# Substitutions in a minibinder against a bacterial alpha-glucosidase

The target was a bacterial alpha-glucosidase, or possibly one domain of it.

Target sequence: MKLNVNNSPLLKRISMAIAEHEGPGCTLHVSVSGEPVWEKSSNGEEVYVRWLCWSIENGDSELVPPQFEVVSPEITLECLKYDLPHVFSEVSVVVDNDIEV

Starting binder sequence: MKKLSKKERIKILNRLIRLVEELDEGADNLEAIEEVKEILKEEGSPEASQLVINLRILKHLAKQKKKNSKRSKRRIRAMIKKSIDFIKKWMKQ

Modelled complex:
């Protein structure tokens, strides 16, 4: 799957946050859960999802604190590692494996 | 589990706030938090379902806290704050 700002509300939110805080030394940190889980949505339906966490830092400064998102199971660590630096080429992108379900 | 009266719900949510705050202070109270999570799963409202999700993430992050990375600590504190803010907002309804 190719990640694209135009077809992902999450990527649009991240892009806007980067634009608000852009500058030398900014790093986008992203991680997803290793295995998808079934969750119950607000309307009672069960959905099969991964948990994603993202934050923006500049050195030790926290520009955007960790944000927690629900994403499609196709959004794997490998997908993020391959695609995300191309989507957000103006910042350093670090994909962590710190969030496990 | 039976449905909760408003008074019972507020009491449980106040207890949950304290349990979550204690987790940030280093308490080992994940089992107590899990008990509240199960009550919320049975109650089943949209607010309860969202809180169950938040508590699942919090439990996972708390288990990762043992690795003591600065970023892991920031993540657990962020989820704690998010959960408490959500609980307080829900209690006002």
């Amino acid at each position: 799957m190719k990640l694209n700002v135009n077809n992902s509300p999450l990527l649009k939110r991240i892009s806007m946050a980067i634009a608000e805080h852009e500058g030398p030394g900014c790093t986008l940190h992203v991680s997803v859960s290793g295995e998808p889980v079934w969750e119950k949505s607000s309307n009672g339906e069960e959905v099969y999802v991964r948990w994603l966490c993202w934050s923006i830092e500049n050195g030790d400064s926290e520009l955007v604190p960790p944000q927690f998102e629900v994403v499609s199971p196709e959004i794997t660590l490998e997908c993020l590692k391959y695609d995300l630096p191309h989507v957000f080429s103006e910042v350093s992108v670090v994909v962590d494996n710190d969030i496990e379900v | 589990m039976k449905k909760l009266s408003k008074k019972e719900r507020i009491k449980i949510l106040n207890r949950l706030i304290r349990l979550v705050e204690e987790l940030d202070e280093g308490a080992d109270n994940l089992e107590a938090i899990e008990e509240v999570k199960e009550i919320l799963k049975e109650e089943g409202s949209p607010e309860a379902s969202q809180l169950v999700i938040n508590l699942r993430i919090l439990k996972h992050l708390a288990k990762q806290k043992k690795k003591n990375s600065k970023r892991s600590k920031r993540r657990i504190r962020a989820m704690i704050k998010k959960s408490i803010d959500f609980i307080k907002k829900w209690m006002k309804q």

All structures, and all calls on whether a change helped or hurt binding, were computed rather than measured.

## Step 1: R71Y

Arg71, in helix 4 of the binder, lay against the target's His29, hydrogen-bonded to it and formed a salt bridge with Glu57. The complex bearing R71Y was predicted to be looser than that of the starting design, which remained the parent sequence. The variant could not be placed reliably on the target. Tyrosine has no positive charge, so losing the pairing with Glu57 was a plausible cause.

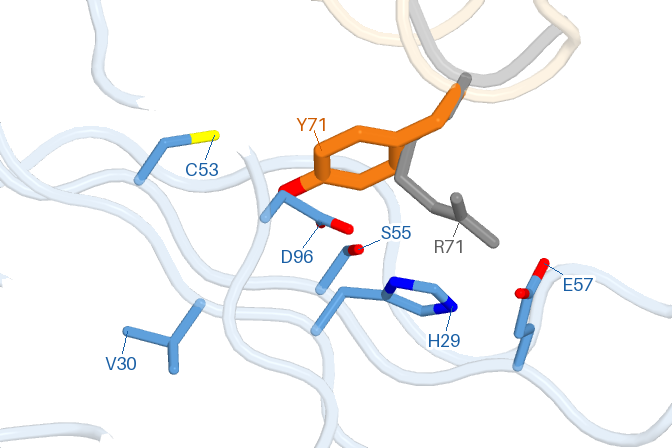
R71Y near the target's His29 and Glu57, with the old side chain in gray, the new one in orange and target residues in blue. Each close-up shows one of several predicted models, with close polar atoms joined by dashes; a bond that most other predictions lack is treated as absent in the text.

## Step 2: M79F

Met79, also in binder helix 4, rested against the target's Phe68. For the M79F variant, computed affinity declined sharply. No trustworthy bound structure emerged. Two aromatic rings can pack well together, but this spot may have needed a slender, flexible side chain.

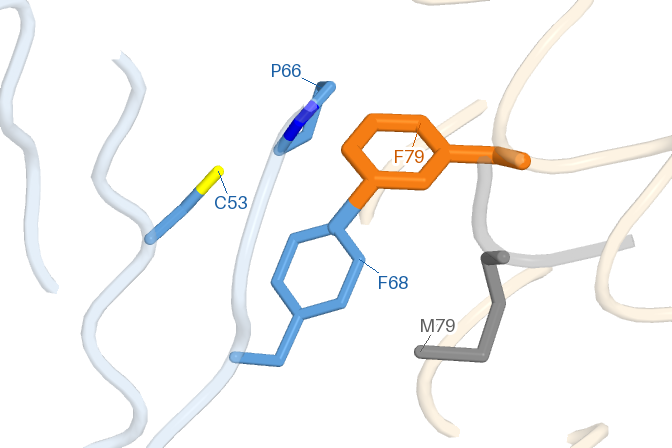
M79F beside the target's Cys53, Pro66 and Phe68.

## Step 3: I53L+R56H

In binder helix 3, Ile53 touched the target's Glu39 and Trp51, while Arg56 formed a salt bridge with Glu39. In the predictions, I53L+R56H came out behind the parent sequence and was dropped. Its binding geometry was uncertain, and the effect of reshaping position 53 could not be separated from that of replacing the arginine.

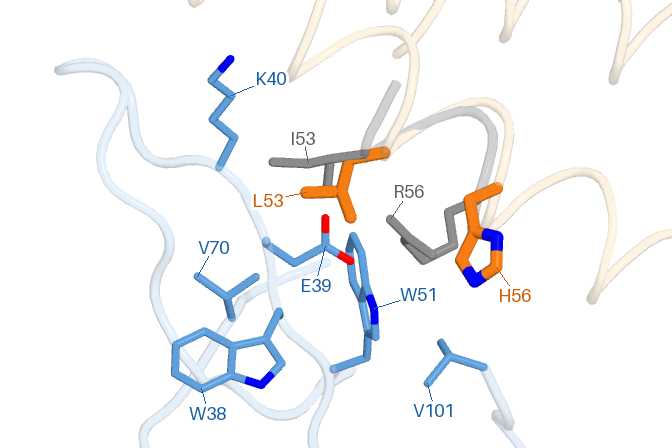
I53L+R56H with the target's Glu39, Lys40 and Trp51.

## Step 4: A78I

Ala78 in helix 4 set its methyl group against the target's Pro66. For the A78I variant, the interface was predicted to bind far worse. There was no dependable model of the new contacts, but a bulky, branched side chain probably did not fit where the helix ran so close to the target.

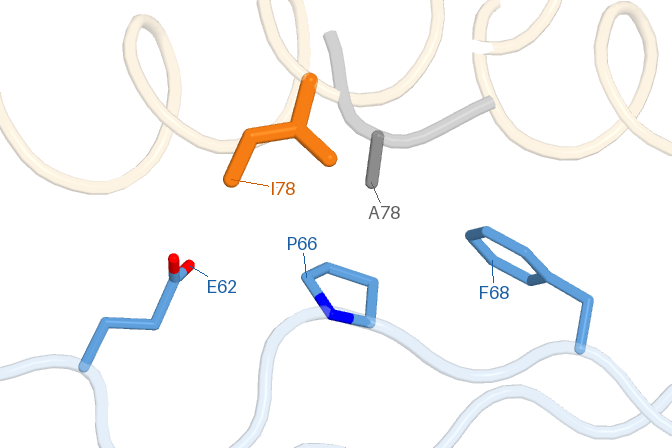
A78I near the target's Glu62, Pro66 and Phe68.

## Step 5: M79D

M79D put a short, acidic residue in place of the methionine that met the target's Phe68. The predicted direction for binding was steeply downward, and the variant found no convincing position on the target. Burying a carboxylate against an aromatic ring is costly, and aspartate is also a poor helix former, so either could have contributed.

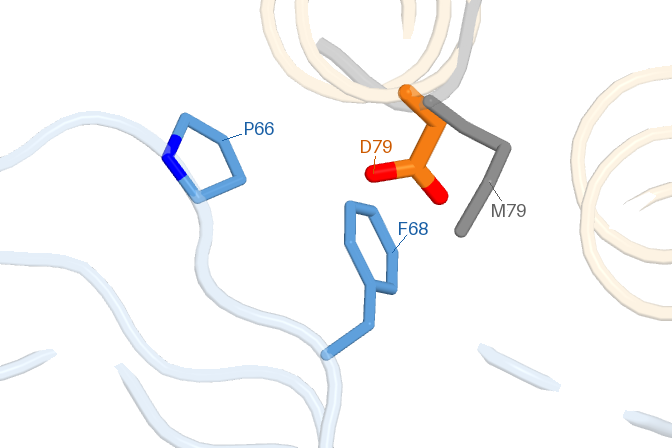
M79D, laid onto the earlier design's pose, near the target's Pro66 and Phe68.

## Step 6: S49N+I53A

In helix 3, Ser49 only grazed the target's Lys40, and Ile53 lay against Glu39 and Trp51. With S49N+I53A, the binder was expected to grip the target more tightly, and this variant became the parent sequence.

Asn49 made fuller contact with Lys40, while Ala53 kept Trp51 but let go of Glu39. Elsewhere, binder Lys66 gained a salt bridge to target Asp98, and binder Arg74 reached target Pro66. A longer residue at 49 and a smaller one at 53 may have let the binder settle differently, though neither could be credited alone.

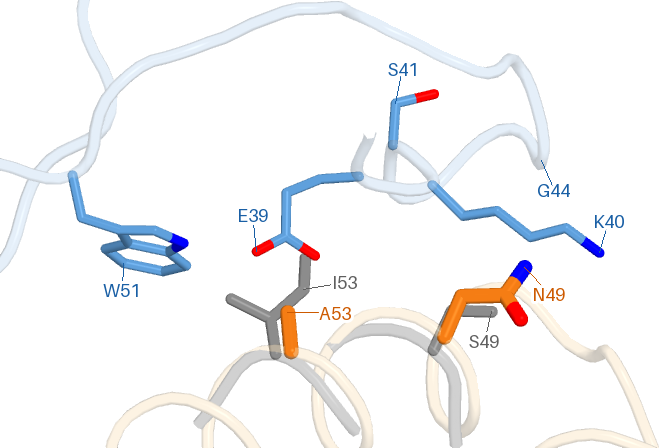
S49N+I53A with the target's Glu39, Lys40 and Trp51.

## Step 7: K66M

Lys66, in a binder loop, now paired with the target's Asp98. The complex bearing K66M was predicted to be much looser than that of the parent sequence. Methionine, similar in size but uncharged, made no lasting contact with the target, suggesting that the positive charge had been the useful feature.

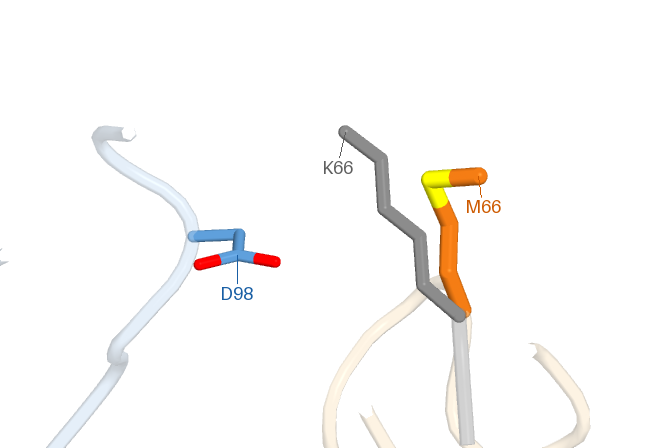
K66M and the target's Asp98.

## Step 8: Q64N

Gln64, in the same loop, hydrogen-bonded to the backbone of the target's Asp98. For the Q64N variant, predicted affinity improved, and the substitution was carried forward. Asn64, shorter by a methylene group, only brushed Asp98. The contacts did not explain the gain, since a hydrogen bond had disappeared.

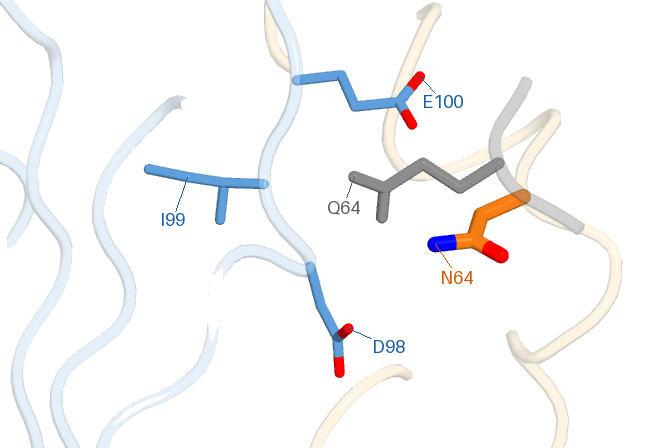
Q64N beside the target's Asp98, Ile99 and Glu100.

## Step 9: K3R

Lys3 sat in a loop near the binder's N-terminus and had no persistent contact with the target. K3R came out behind the parent sequence in predicted binding and was not kept. Arg3 preserved the charge and did not engage the target either, so the interface offered no explanation.

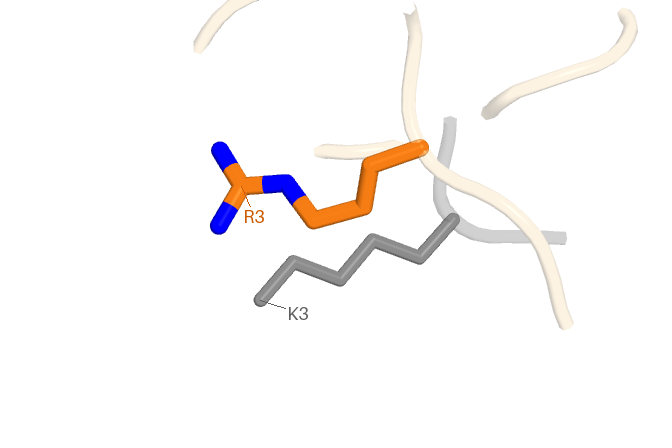
K3R, with no target residue close enough to be drawn.

## Step 10: M79I

M79I exchanged the methionine facing the target's Phe68 for another hydrophobic residue of similar size. The resulting interface was computed to bind far worse, and its arrangement could not be established. Isoleucine branches close to the backbone and has less reach, so shape apparently mattered here as well as hydrophobicity.

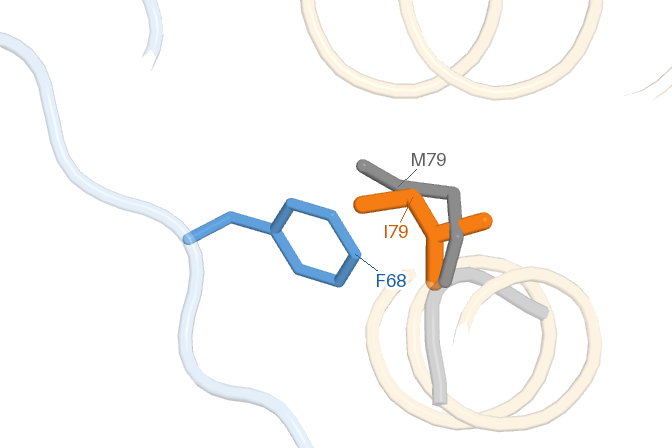
M79I next to the target's Phe68.

## Step 11: M79I+I87A

This step combined the substitution opposite the target's Phe68 with a trimming of Ile87, which lay further along binder helix 4 without a regular target partner. Predicted binding for M79I+I87A moved strongly downward, with no reliable complex to inspect. M79I alone had been enough for a large loss, and I87A evidently did not rescue it.

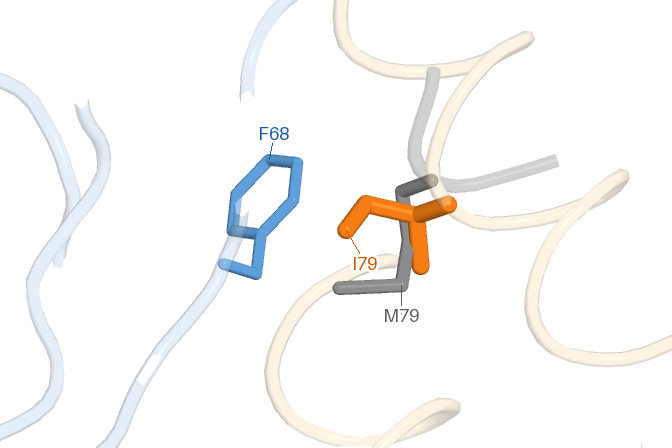
M79I near the target's Phe68, with the variant laid onto the earlier design's pose.

## Step 12: Q50K+I57L

In helix 3, Gln50 lightly touched the target's Trp51, and Ile57 nestled among Trp51, Phe68 and Val101. Once Q50K+I57L was made, the binder was expected to hold the target more loosely, so the parent sequence stayed.

Lys50 found no stable partner, and Leu57 kept both aromatic contacts but lost Val101. Poorer packing may have contributed, although the two substitutions were not tried separately.

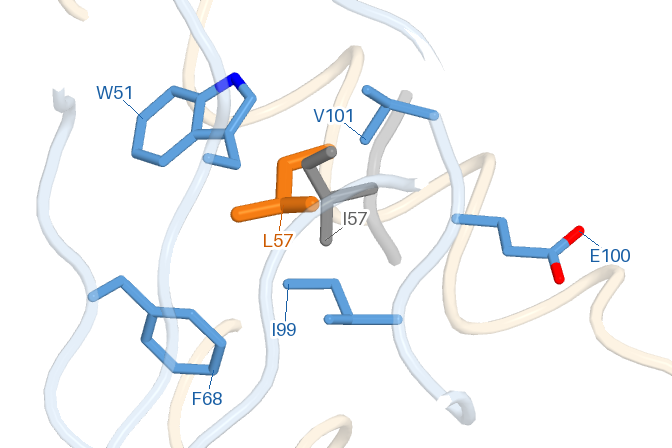
I57L among the target's Trp51, Phe68 and Val101.

## Step 13: R75K+M79I

Arg75 in helix 4 lay across the target's Cys53 and Pro66 and formed a salt bridge with Asp96, while binder Met79, a turn away, met Phe68. The complex bearing R75K+M79I was predicted to be far looser than that of the parent sequence. Its contacts were too uncertain to read. Because M79I could account for the loss by itself, this step said little about lysine at 75.

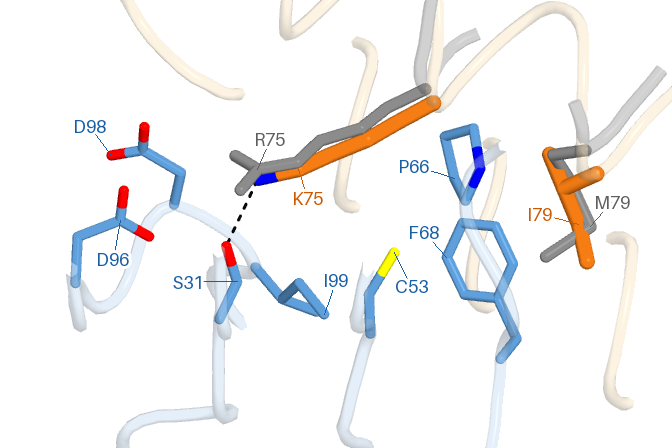
R75K+M79I with the target's Cys53, Pro66, Phe68 and Asp96.

## Step 14: R71Y+R74H

Both of these helix 4 arginines formed salt bridges with the target's Glu57. Arg71 also engaged target His29, while Arg74 paired with Glu62, hydrogen-bonded to the Asp60 backbone and touched Pro66. For the R71Y+R74H variant, computed affinity fell steeply.

No credible bound structure was obtained. The loss was larger than for R71Y alone, albeit on a different parent sequence, which fitted the idea that this acidic patch needed long, positively charged partners.

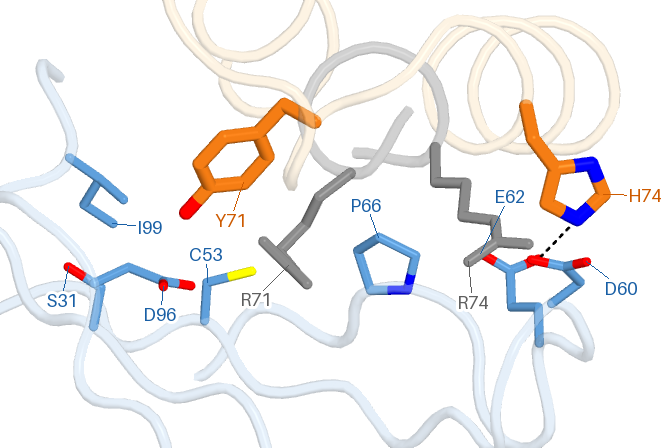
R71Y+R74H near the target's Asp60, Glu62 and Pro66.

## Step 15: K37R+R56H

Lys37 in helix 2 made no sustained target contact, whereas Arg56 in helix 3 held its salt bridge to the target's Glu39. K37R+R56H came out ahead in predicted binding and became the parent sequence.

Arg37 stayed out of the interface. His56 hydrogen-bonded to Glu39 and fitted against both Glu39 and Trp51. Nearby, binder Asn49 gained packing and a backbone hydrogen bond with target Ser42, binder Ala53 reached Glu39, and binder Ile57 lost Val101.

The compact ring may have seated helix 3 more snugly, though a contribution from K37R could not be excluded. R56H had been part of a losing pair in step 3, with leucine at 53, so its value possibly depended on its neighbours.

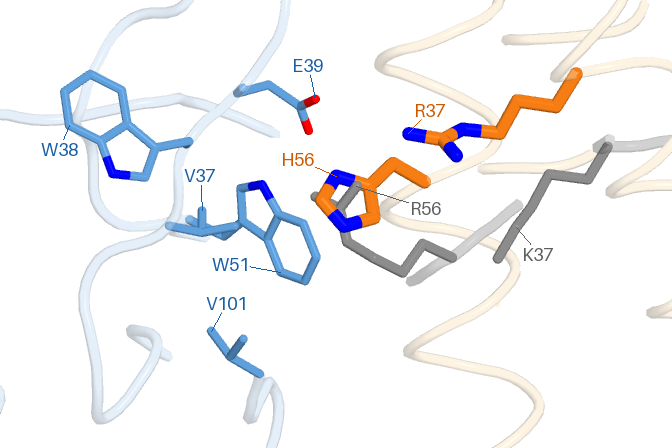
K37R+R56H, with the target's Val37, Glu39 and Trp51 drawn.

## Step 16: A53N+M79F

Ala53 in helix 3 now touched the target's Glu39, and Met79 in helix 4 still leaned on Phe68. For the A53N+M79F variant, the interface was predicted to bind much worse and could not be modelled with confidence. M79F had already caused a large drop alone, leaving the effect of asparagine at 53 unknown.

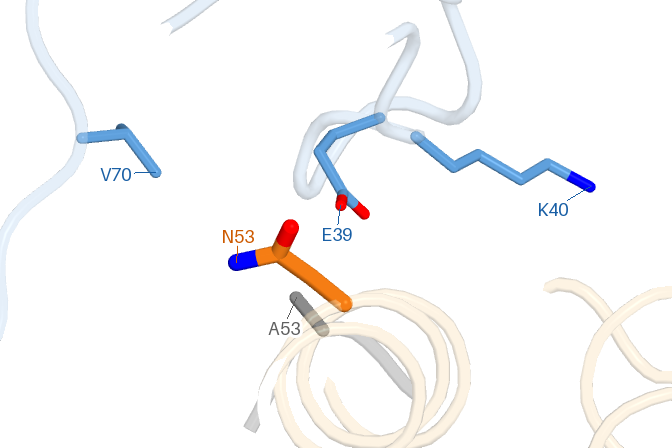
A53N near the target's Glu39, Lys40 and Val70.

## Step 17: V52A+M79I

Val52 in helix 3 rested on the target's Lys40, and Met79 on Phe68. For V52A+M79I, the predicted direction of binding was sharply downward.

Ala52 no longer held any target contact, while Ile79 still touched Phe68. Losing the Lys40 contact may have added to the cost, but every variant containing M79I had fared badly, which suggested that merely touching Phe68 did not reproduce methionine's fit.

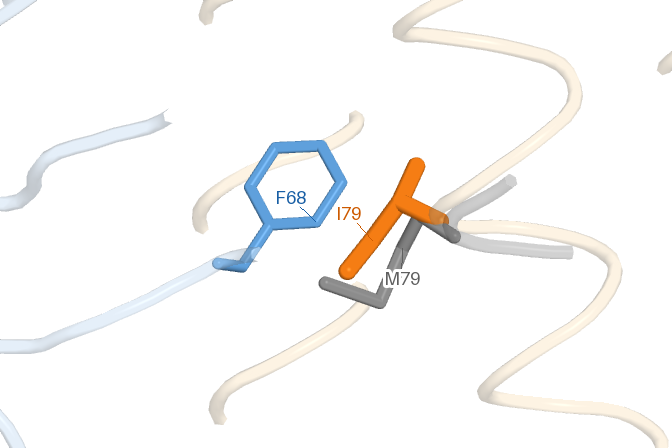
M79I and the target's Phe68.

## Step 18: H56W

His56 in helix 3 hydrogen-bonded to the target's Glu39 and lay against Trp51. With H56W, the binder was expected to grip more loosely than the parent sequence, so histidine stayed.

Trp56 contacted the target's Val37, Trp51 and Val101 but gave up Glu39. Binder Ala53 switched from Glu39 to Trp51, and binder Asn49 lost its hold on Ser42. The larger ring probably shifted the helix, gaining hydrophobic contact that did not repay the lost hydrogen bonds.

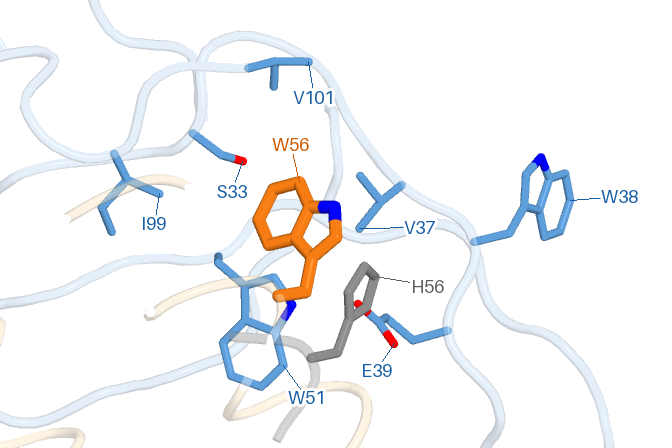
H56W among the target's Val37, Glu39, Trp51 and Val101.

## Step 19: R75K

Arg75 in helix 4 still touched the target's Cys53 and Pro66 and paired with Asp96. The complex bearing R75K alone was predicted to be tighter than that of the parent sequence, and the substitution was kept.

Lys75 retained Cys53 and Pro66 and traded the salt bridge for a hydrogen bond to target Ser31. Its slimmer tip may have suited this space better. The result also pointed to M79I as the source of the loss in step 13.

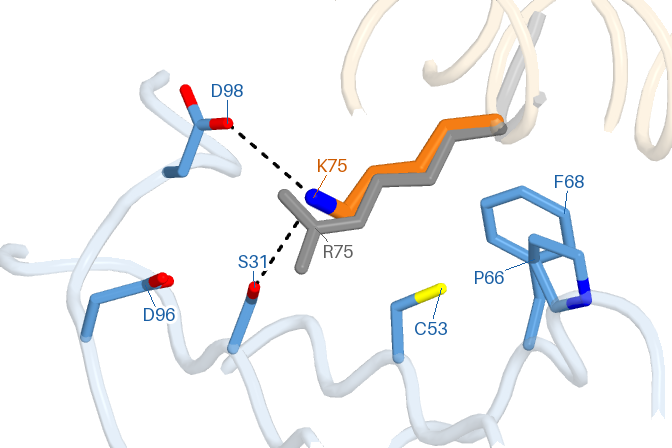
R75K with the target's Ser31, Cys53, Pro66 and Asp96.

## The best design

The best design carried K37R+S49N+I53A+R56H+Q64N+R75K. It was predicted to bind far better than the starting design, and its interface was modelled with confidence.

Final binder sequence: MKKLSKKERIKILNRLIRLVEELDEGADNLEAIEEVREILKEEGSPEANQLVANLHILKHLAKNKKKNSKRSKRKIRAMIKKSIDFIKKWMKQ

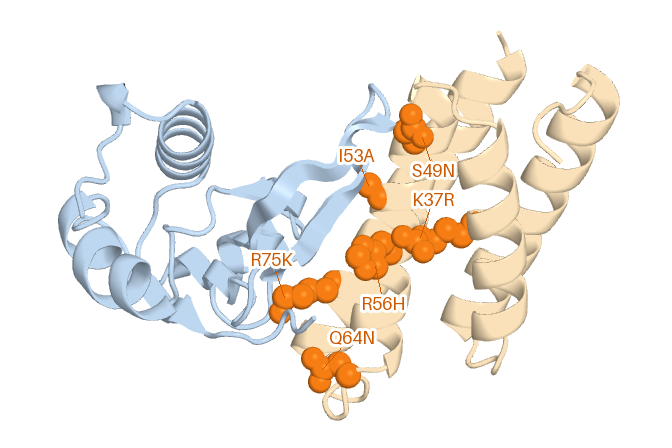
The whole final complex, with the target in pale blue, the binder in pale orange and the side chains that differ from the start as orange spheres.

## What this target wanted from a binder

Binder helices 3 and 4 carried the interface. At its hydrophobic centre, Ile57, His60, Leu61 and Met79 together covered the target's Trp51, Phe68 and Val101. The predictions strongly favored flexible, unbranched methionine at 79 and small alanine at 78, against target Pro66.

Facing the target's acidic Glu57, Asp60 and Glu62, they favored positive charge, supplied by binder Lys70, Arg71 and Arg74. At 75 they preferred lysine, which reached target Ser31, to arginine. Along the target's Glu39 to Ser42, they favored a compact set of binder residues: Asn49 and His56 for hydrogen bonds, with Val52 and Ala53 for packing, although that evidence came mostly from paired substitutions. In the binder loop, asparagine was preferred at 64 and lysine at 66, even though neither was among the final interface contacts.

The predictions argued against phenylalanine, isoleucine or aspartate at 79, added bulk at 78, tryptophan at 56, the Q50K+I57L pair, and removing the charge from Lys66 or from the arginines facing the acidic patch.